# Mutating a nanobody against a Spiroplasma IIA protein

The target is the cellobiose-specific IIA component of a *Spiroplasma* phosphotransferase system (PTS), or possibly one domain of it. The nanobody's site is a mostly helical surface that mixes hydrophobic side chains with acidic ones.

Target sequence: MNKEKLEEISMGLISNSGMAKSSAMMAIQAAKEKKWSEADQLIKEAQESLATAGQIHMEVIAEEAKGNPINFSPLYMHSEDQMITAQLAVEMAVEIIYLHKNK

Starting nanobody: QVQLQESGGGLVQAGGSLRLSCAASGQTSRIYYMGWFRQAPGKEREFVALISRINAFTYYADSVQGRFTISRDNAETTVYLQMNSLKPEDTAVYYCAASRSPLSLFREGGAYWGQGTQVTVSS

A model of the two together, with the target as the first chain:
Amino acid sequence: MNKEKLEEISMGLISNSGMAKSSAMMAIQAAKEKKWSEADQLIKEAQESLATAGQIHMEVIAEEAKGNPINFSPLYMHSEDQMITAQLAVEMAVEIIYLHKNK
Amino acid sequence: QVQLQESGGGLVQAGGSLRLSCAASGQTSRIYYMGWFRQAPGKEREFVALISRINAFTYYADSVQGRFTISRDNAETTVYLQMNSLKPEDTAVYYCAASRSPLSLFREGGAYWGQGTQVTVSS
Repeated sequence: MNKEKLEEISMGLISNSGMAKSSAMMAIQAAKEKKWSEADQLIKEAQESLATAGQIHMEVIAEEAKGNPINFSPLYMHSEDQMITAQLAVEMAVEIIYLHKNK
Repeated sequence: QVQLQESGGGLVQAGGSLRLSCAASGQTSRIYYMGWFRQAPGKEREFVALISRINAFTYYADSVQGRFTISRDNAETTVYLQMNSLKPEDTAVYYCAASRSPLSLFREGGAYWGQGTQVTVSS
């Protein structure tokens, strides 16, 4: 995988992870305002952004599975960490919304 | 430290099914990805499947796509590999692996590994 392709993948991971985090935070705010349908829709949008990031990320996984390891890239490492934290943020948002619904 | 215990291997006829389990124990709070690799005699270890423990992302090697399903138990740090339509070429020692990031599963020293479980598919 060349440097330009890995940078493209990395930026796609960062962008979609950022969108997932934003939607998750907006979902929490909607739940605080008791806008349950809006909160549920925002979680769905966050999950769609995570799915898009996952599809982009699969290009790296496929190369590793073929035995073609990617070159060292701090940008890619950052992007993978952003995706992981976004995954966690969405899961936490779901739990926070649940707590608001059940108080 | 993290320990991984595989189970569920055995002898099965071609076309049959097996379900492998991998239980993670120890300091698992930073383990976000788990997967399966396999190694047949005289061959290099190859990737089979991975799953995120935080969400439902999964990825499969082309050779098992549509036949194998990786899944997890959210209440426990246990990952399963349901193997259907087994073929003699699926015969291998199956290893469970766990890591903080998906790339670390493919790097020497980047993952925790189980001791393996033998799967033998007879014709």

Nothing here has been measured in a lab: both the structures and the effects on binding are computed. Residues are numbered sequentially along each chain, without an antibody numbering scheme. Each mutant is built on and compared with the incumbent, the best design so far.

## I54N

Binder I54, in CDR2, rests against target Q87 and E91. What does asparagine do here? The modelled interface improves, and this mutant becomes the incumbent. N54 hydrogen-bonds to E91, and binder R53 gains a salt bridge to the same glutamate. A polar neighbor probably suits that carboxylate better than a hydrocarbon does.

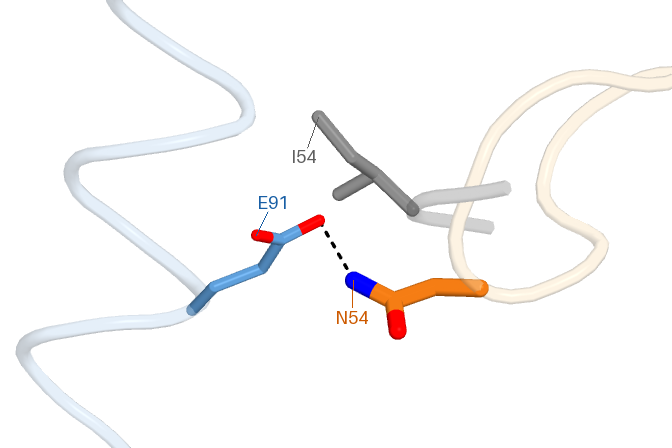
I54N beside target E91, with the old side chain gray, the new one orange and the target blue. Each close-up shows one of several predicted models, with close polar atoms joined by dashes; only those that persist from model to model count as bonds in the text.

## L103F

In CDR3, L103 touches target E64, I70 and Y76, while its backbone hydrogen-bonds to E80. How does phenylalanine compare? It is predicted to be very damaging. No reliable pose emerges, so crowding by the rigid ring is only a guess.

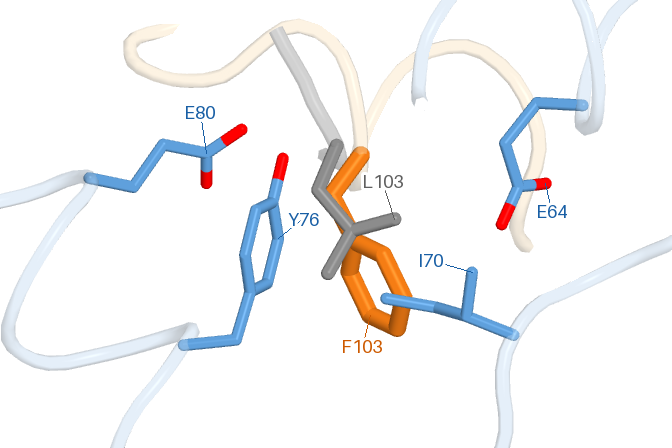
L103F with target E64, I70, Y76 and E80.

## P102I

Binder P102 lies against target H57, E80 and M83. What happens with isoleucine? The mutant is predicted to bind more tightly and takes over as incumbent.

I102 contacts target H57, I61 and E80 and makes a backbone hydrogen bond to E80, plausibly because it has the amide hydrogen that proline lacks. Binder Y33 also gains a hydrogen bond to E80 as S101 loses one, so the benefit may be spread across the interface.

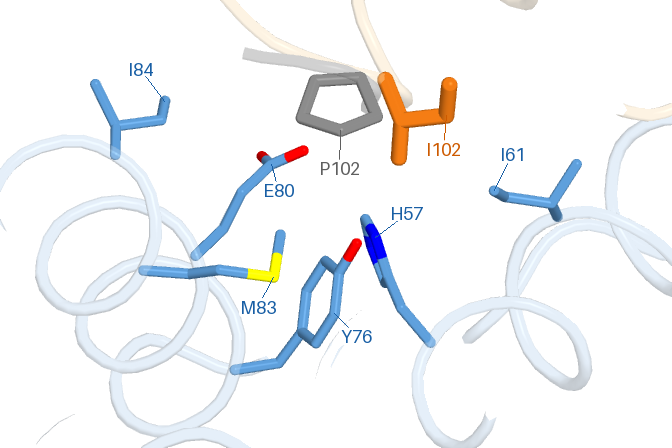
P102I with target H57, I61, E80 and M83.

## L105R

Binder L105 has no stable contact with the target. What would arginine change? It comes out behind in the prediction. R105 reaches target I61 and E64 and forms a salt bridge with E80, but the nanobody shifts. Binder Y32 leaves target I84 and Q87, and Y33 loses its bond to E80, which likely outweighs the gain.

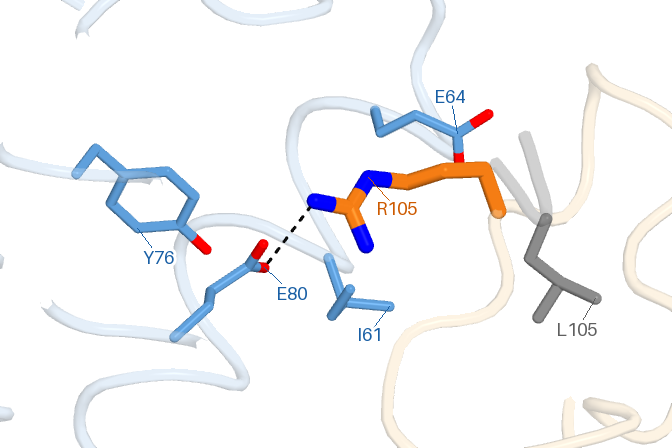
L105R with target I61, E64, Y76 and E80.

## Y32L

In CDR1, Y32 leans on target I84 and Q87. How does leucine fare? It underperforms badly in silico, and its placement is uncertain. The broad aromatic ring may cover this surface in a way that a shorter, branched chain cannot.

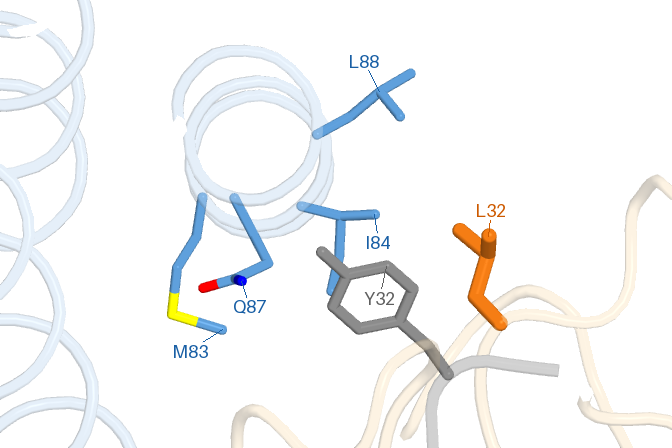
Y32L with target M83, I84, Q87 and L88.

## A56H

Binder A56 only grazes target Q87. Does histidine make a difference? The mutation is predicted to be tolerated, with essentially no change, and the incumbent stays. H56 finds no lasting partner, suggesting a position at the interface's fringe.

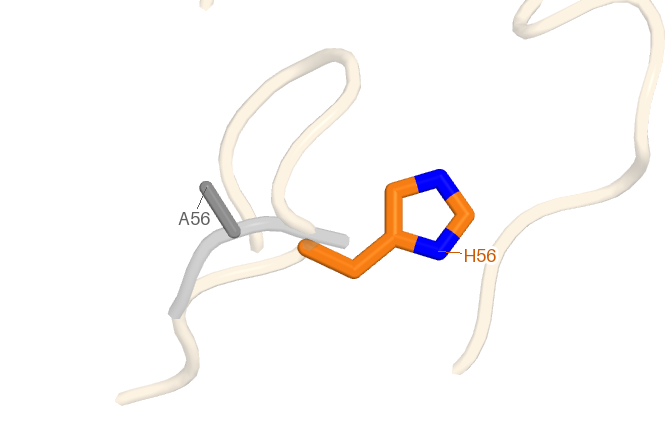
A56H, with no target residue near enough to draw.

## R53D

Binder R53 forms a salt bridge with target E91. What follows from reversing its charge? The modelled interface deteriorates sharply, leaving no dependable pose. Aspartate cannot keep the bridge and probably repels the glutamate.

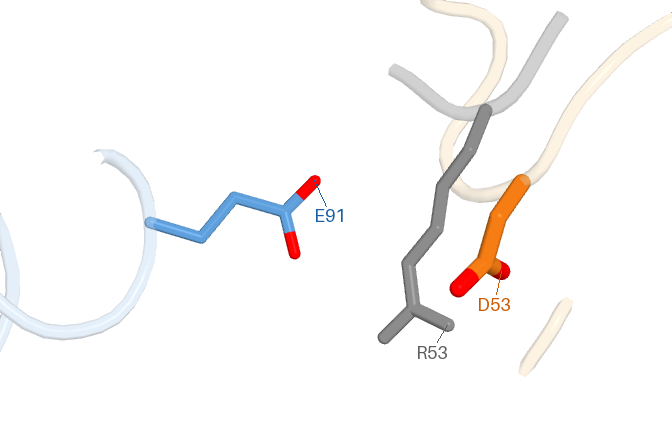
R53D with target E91.

## Y59F+F106Y

Binder Y59 contacts target I61 and A62, while binder F106 meets E64 and A65. What if the first ring loses a hydroxyl and the second gains one? The pair comes out far behind in the prediction. With no trustworthy pose and neither mutation tested alone, the cause is unresolved.

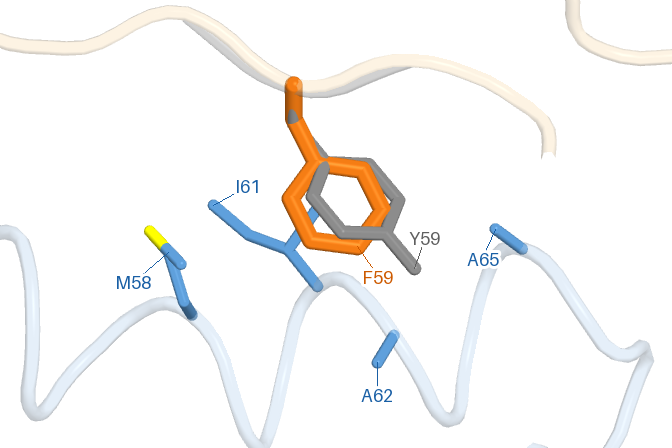
Y59F with target M58, I61, A62 and A65.

## Y59W

Does tryptophan suit the spot where binder Y59 meets target I61 and A62? This mutant is predicted to bind much more weakly. W59 touches target M58 and I61 but not A62, and binder F57 loses contact with I61. The larger ring may disturb its neighbors, though such modest changes hardly explain so large a drop.

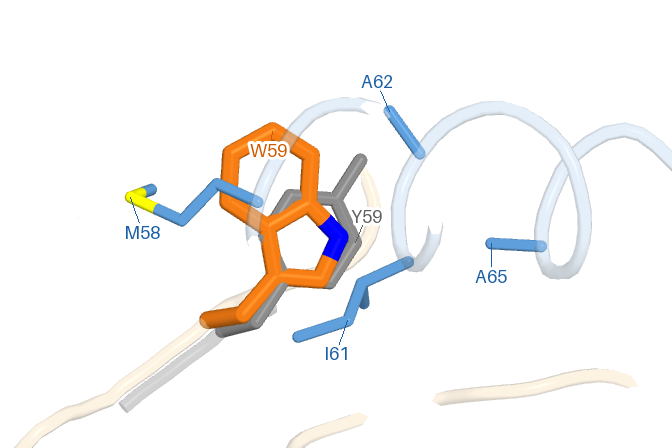
Y59W with target M58, I61, A62 and A65.

## Y32F+Y33E

Binder Y32 covers target I84 and Q87, and its neighbor Y33 hydrogen-bonds to target E80. How do phenylalanine and glutamate do in their places? Together they are predicted to be highly damaging, and no convincing pose is found. Repulsion between the new glutamate and E80 is plausible, but its effect cannot be separated from that of Y32F.

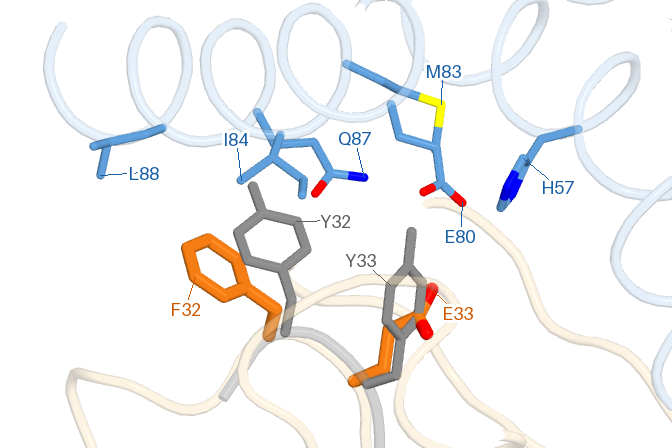
Y32F+Y33E with target H57, E80, I84 and Q87.

## Y33Q

Binder Y33 both rests against target E80 and hydrogen-bonds to it. What about glutamine, another hydrogen-bond donor? It falls far behind in the prediction. The nanobody sits differently, and Q33 makes no consistent contact. Tyrosine's reach and ring probably matter along with its hydroxyl.

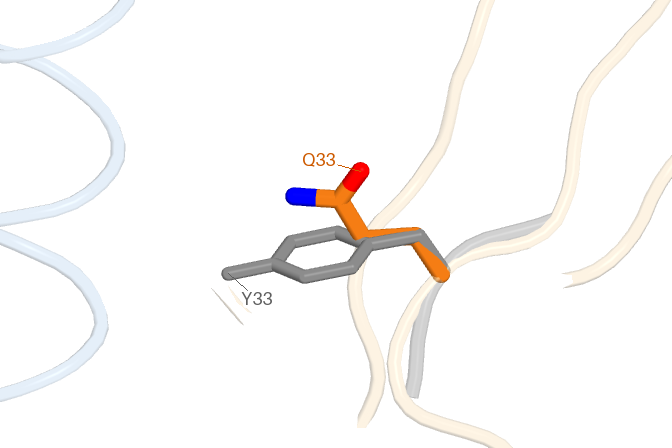
Y33Q, with no target residue close enough to show.

## N54Q

Binder N54 hydrogen-bonds to target E91. Does lengthening it by one carbon matter? Predicted binding is about the same, so the incumbent remains. Q54 keeps the bond and also touches target Q87, suggesting that the polar link counts for more than the exact length.

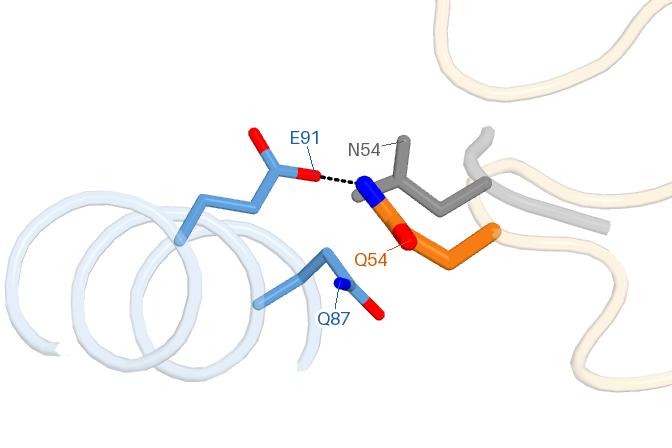
N54Q with target Q87 and E91.

## N54R+F57Y

Binder N54 pairs with target E91, and binder F57 lies on target G54 and I61. What do arginine and tyrosine bring? The mutant outperforms the incumbent in silico and replaces it.

R54 touches target Q87 and forms a salt bridge with E91. Y57 keeps the old ring's contacts, adds target M58 and M83, and hydrogen-bonds to target H57. Binder L50 also regains contact with target I61. Both charge pairing and fuller packing could contribute, and neither mutation can be credited alone.

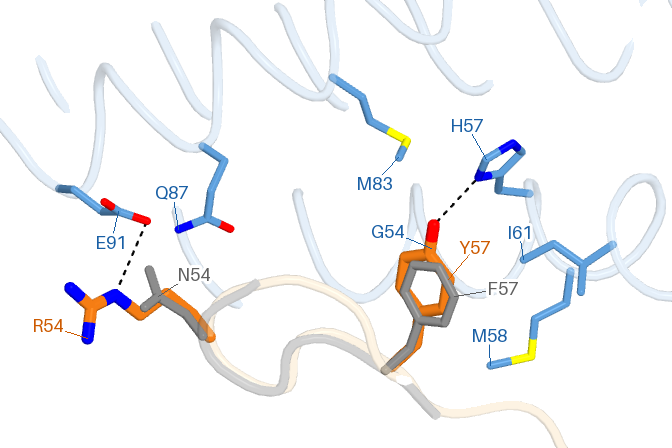
N54R+F57Y with target G54, H57, M58, I61, M83, Q87 and E91.

## L105R+R107Q

Binder L105 still lacks a regular partner, while R107 forms a salt bridge with target E64. What if the positive charge moves from 107 to 105? Predicted binding is much weaker. In a different pose, R105 pairs with target E80, and Q107 trades the salt bridge for backbone-mediated hydrogen bonds with target E64 and A65. These apparently fail to make up for the rearrangement.

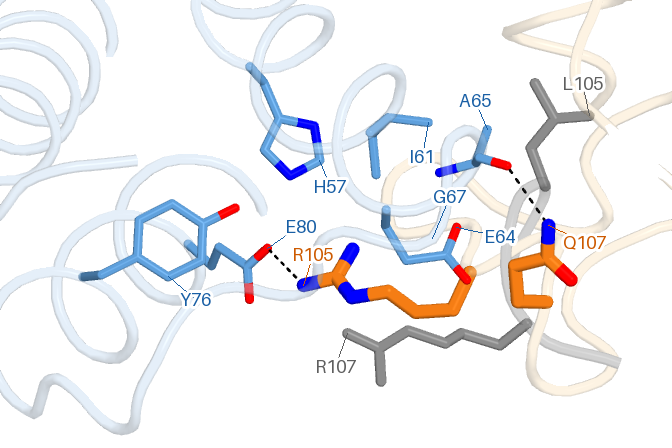
L105R+R107Q with target I61, E64, A65 and E80.

## L105R on the N54R+F57Y background

And if only the unengaged L105 changes, leaving binder R107 in place? The modelled interface deteriorates severely. R105 again touches target I61 and E64 and bridges to E80, with the nanobody in a different pose. Arginine here is enough to do harm, perhaps by competing for a glutamate that binder Y33 and I102 already use.

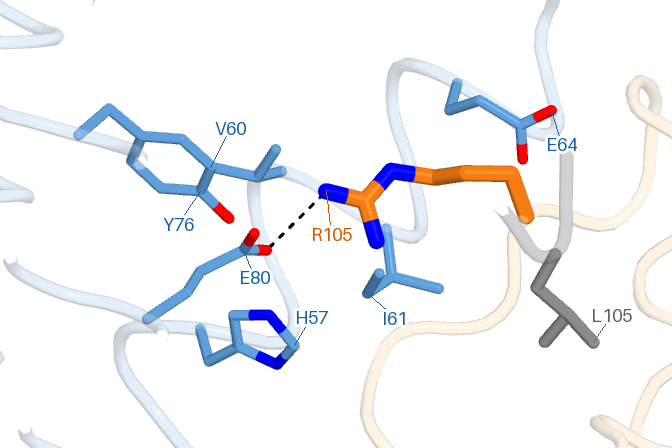
L105R with target H57, V60, I61, E64, Y76 and E80.

## N55E+L103R

Binder N55 makes no persistent contact, whereas L103 nestles against target E64, I70 and Y76. How does charging both play out? The mutant underperforms in silico. E55 stays unengaged, R103 merely brushes target F72, and binder F106 loses target I61. Lost CDR3 packing seems the likelier cause, though the pair cannot establish that.

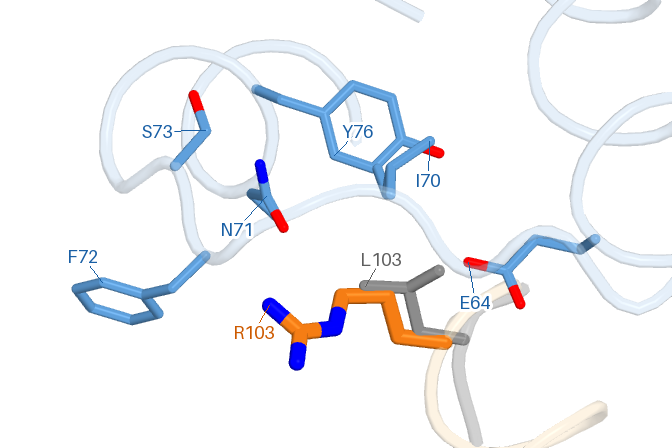
L103R with target E64, I70, F72 and Y76.

## L103R

What does arginine alone do where binder L103 meets target E64, I70 and Y76? It too is predicted to bind more weakly, so the decline does not require N55E. R103 abandons leucine's partners for target M77, and binder F106 again loses target I61. Since phenylalanine also fares poorly, this patch seems to favor leucine's shape as well as its hydrophobicity.

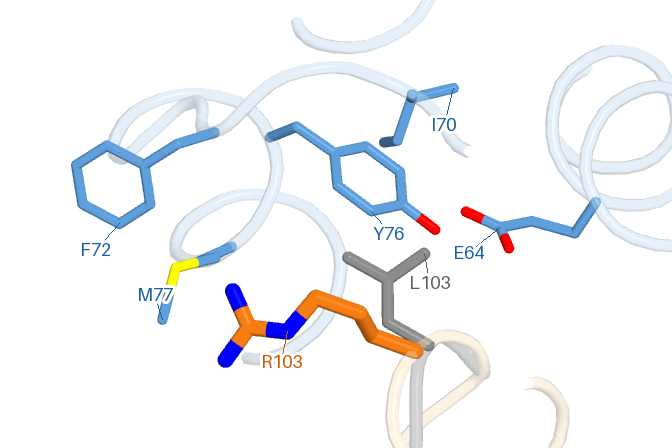
L103R with target E64, I70, F72, Y76 and M77.

## L103R+L105R

Binder L103 sits against target E64, I70 and Y76, and L105 has no settled partner. How do two arginines behave together? They come out far behind in the prediction. Both form salt bridges with target E80, and R103 adds one with D81. But the pose shifts, costing binder Y32 its packing and Y33 its bond to E80. The new charge pairs appear to displace more valuable contacts.

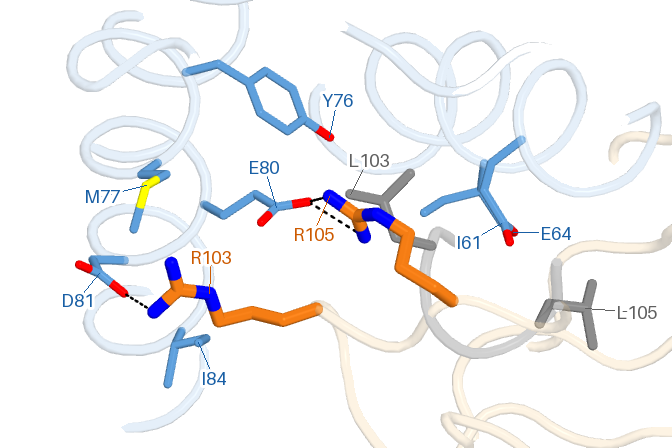
L103R+L105R with target E64, E80, D81 and I84.

## What this target wants from a binder

The best design is I54R+F57Y+P102I, with position 54 reached by way of asparagine. It is predicted to bind much more tightly than the starting nanobody, and confidence in its modelled interface is moderate.

Final sequence: QVQLQESGGGLVQAGGSLRLSCAASGQTSRIYYMGWFRQAPGKEREFVALISRRNAYTYYADSVQGRFTISRDNAETTVYLQMNSLKPEDTAVYYCAASRSILSLFREGGAYWGQGTQVTVSS

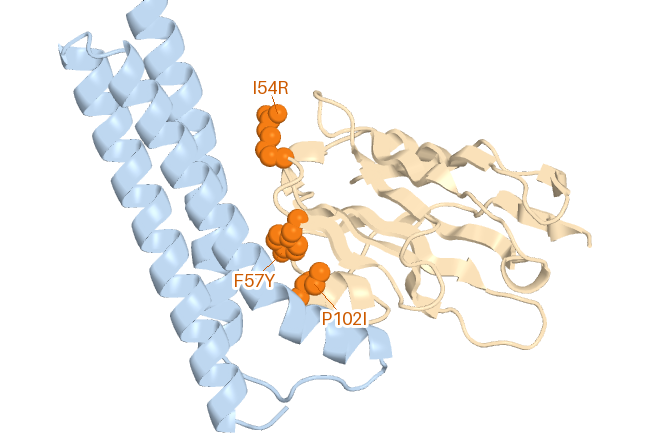
The final complex, with the target pale blue, the binder pale orange and the side chains changed by I54R+F57Y+P102I as orange spheres.

The predictions favor positive or hydrogen-bonding side chains facing target E91: arginine at binder position 53, and asparagine, glutamine or arginine at 54, the last tested only alongside Y57. Binder R100 and R107 supply further salt bridges to target D81 and E64. At target E80, the preference is for neutral hydrogen bonds from binder Y33 and the backbone of I102.

For packing, the predictions favor binder Y32 over target I84 and Q87, and the rings of binder Y57, Y59 and F106 around target I61, supported by binder L50 and I102. Leucine is the best residue tried at 103, against target E64, I70 and Y76.

They disfavor aspartate at binder position 53, giving up the ring at 32 or 33, tryptophan at 59, phenylalanine at 103, and arginine at 103 or 105. Acidic as this site is, an added positive charge looks useful only where it leaves the existing pose and packing intact.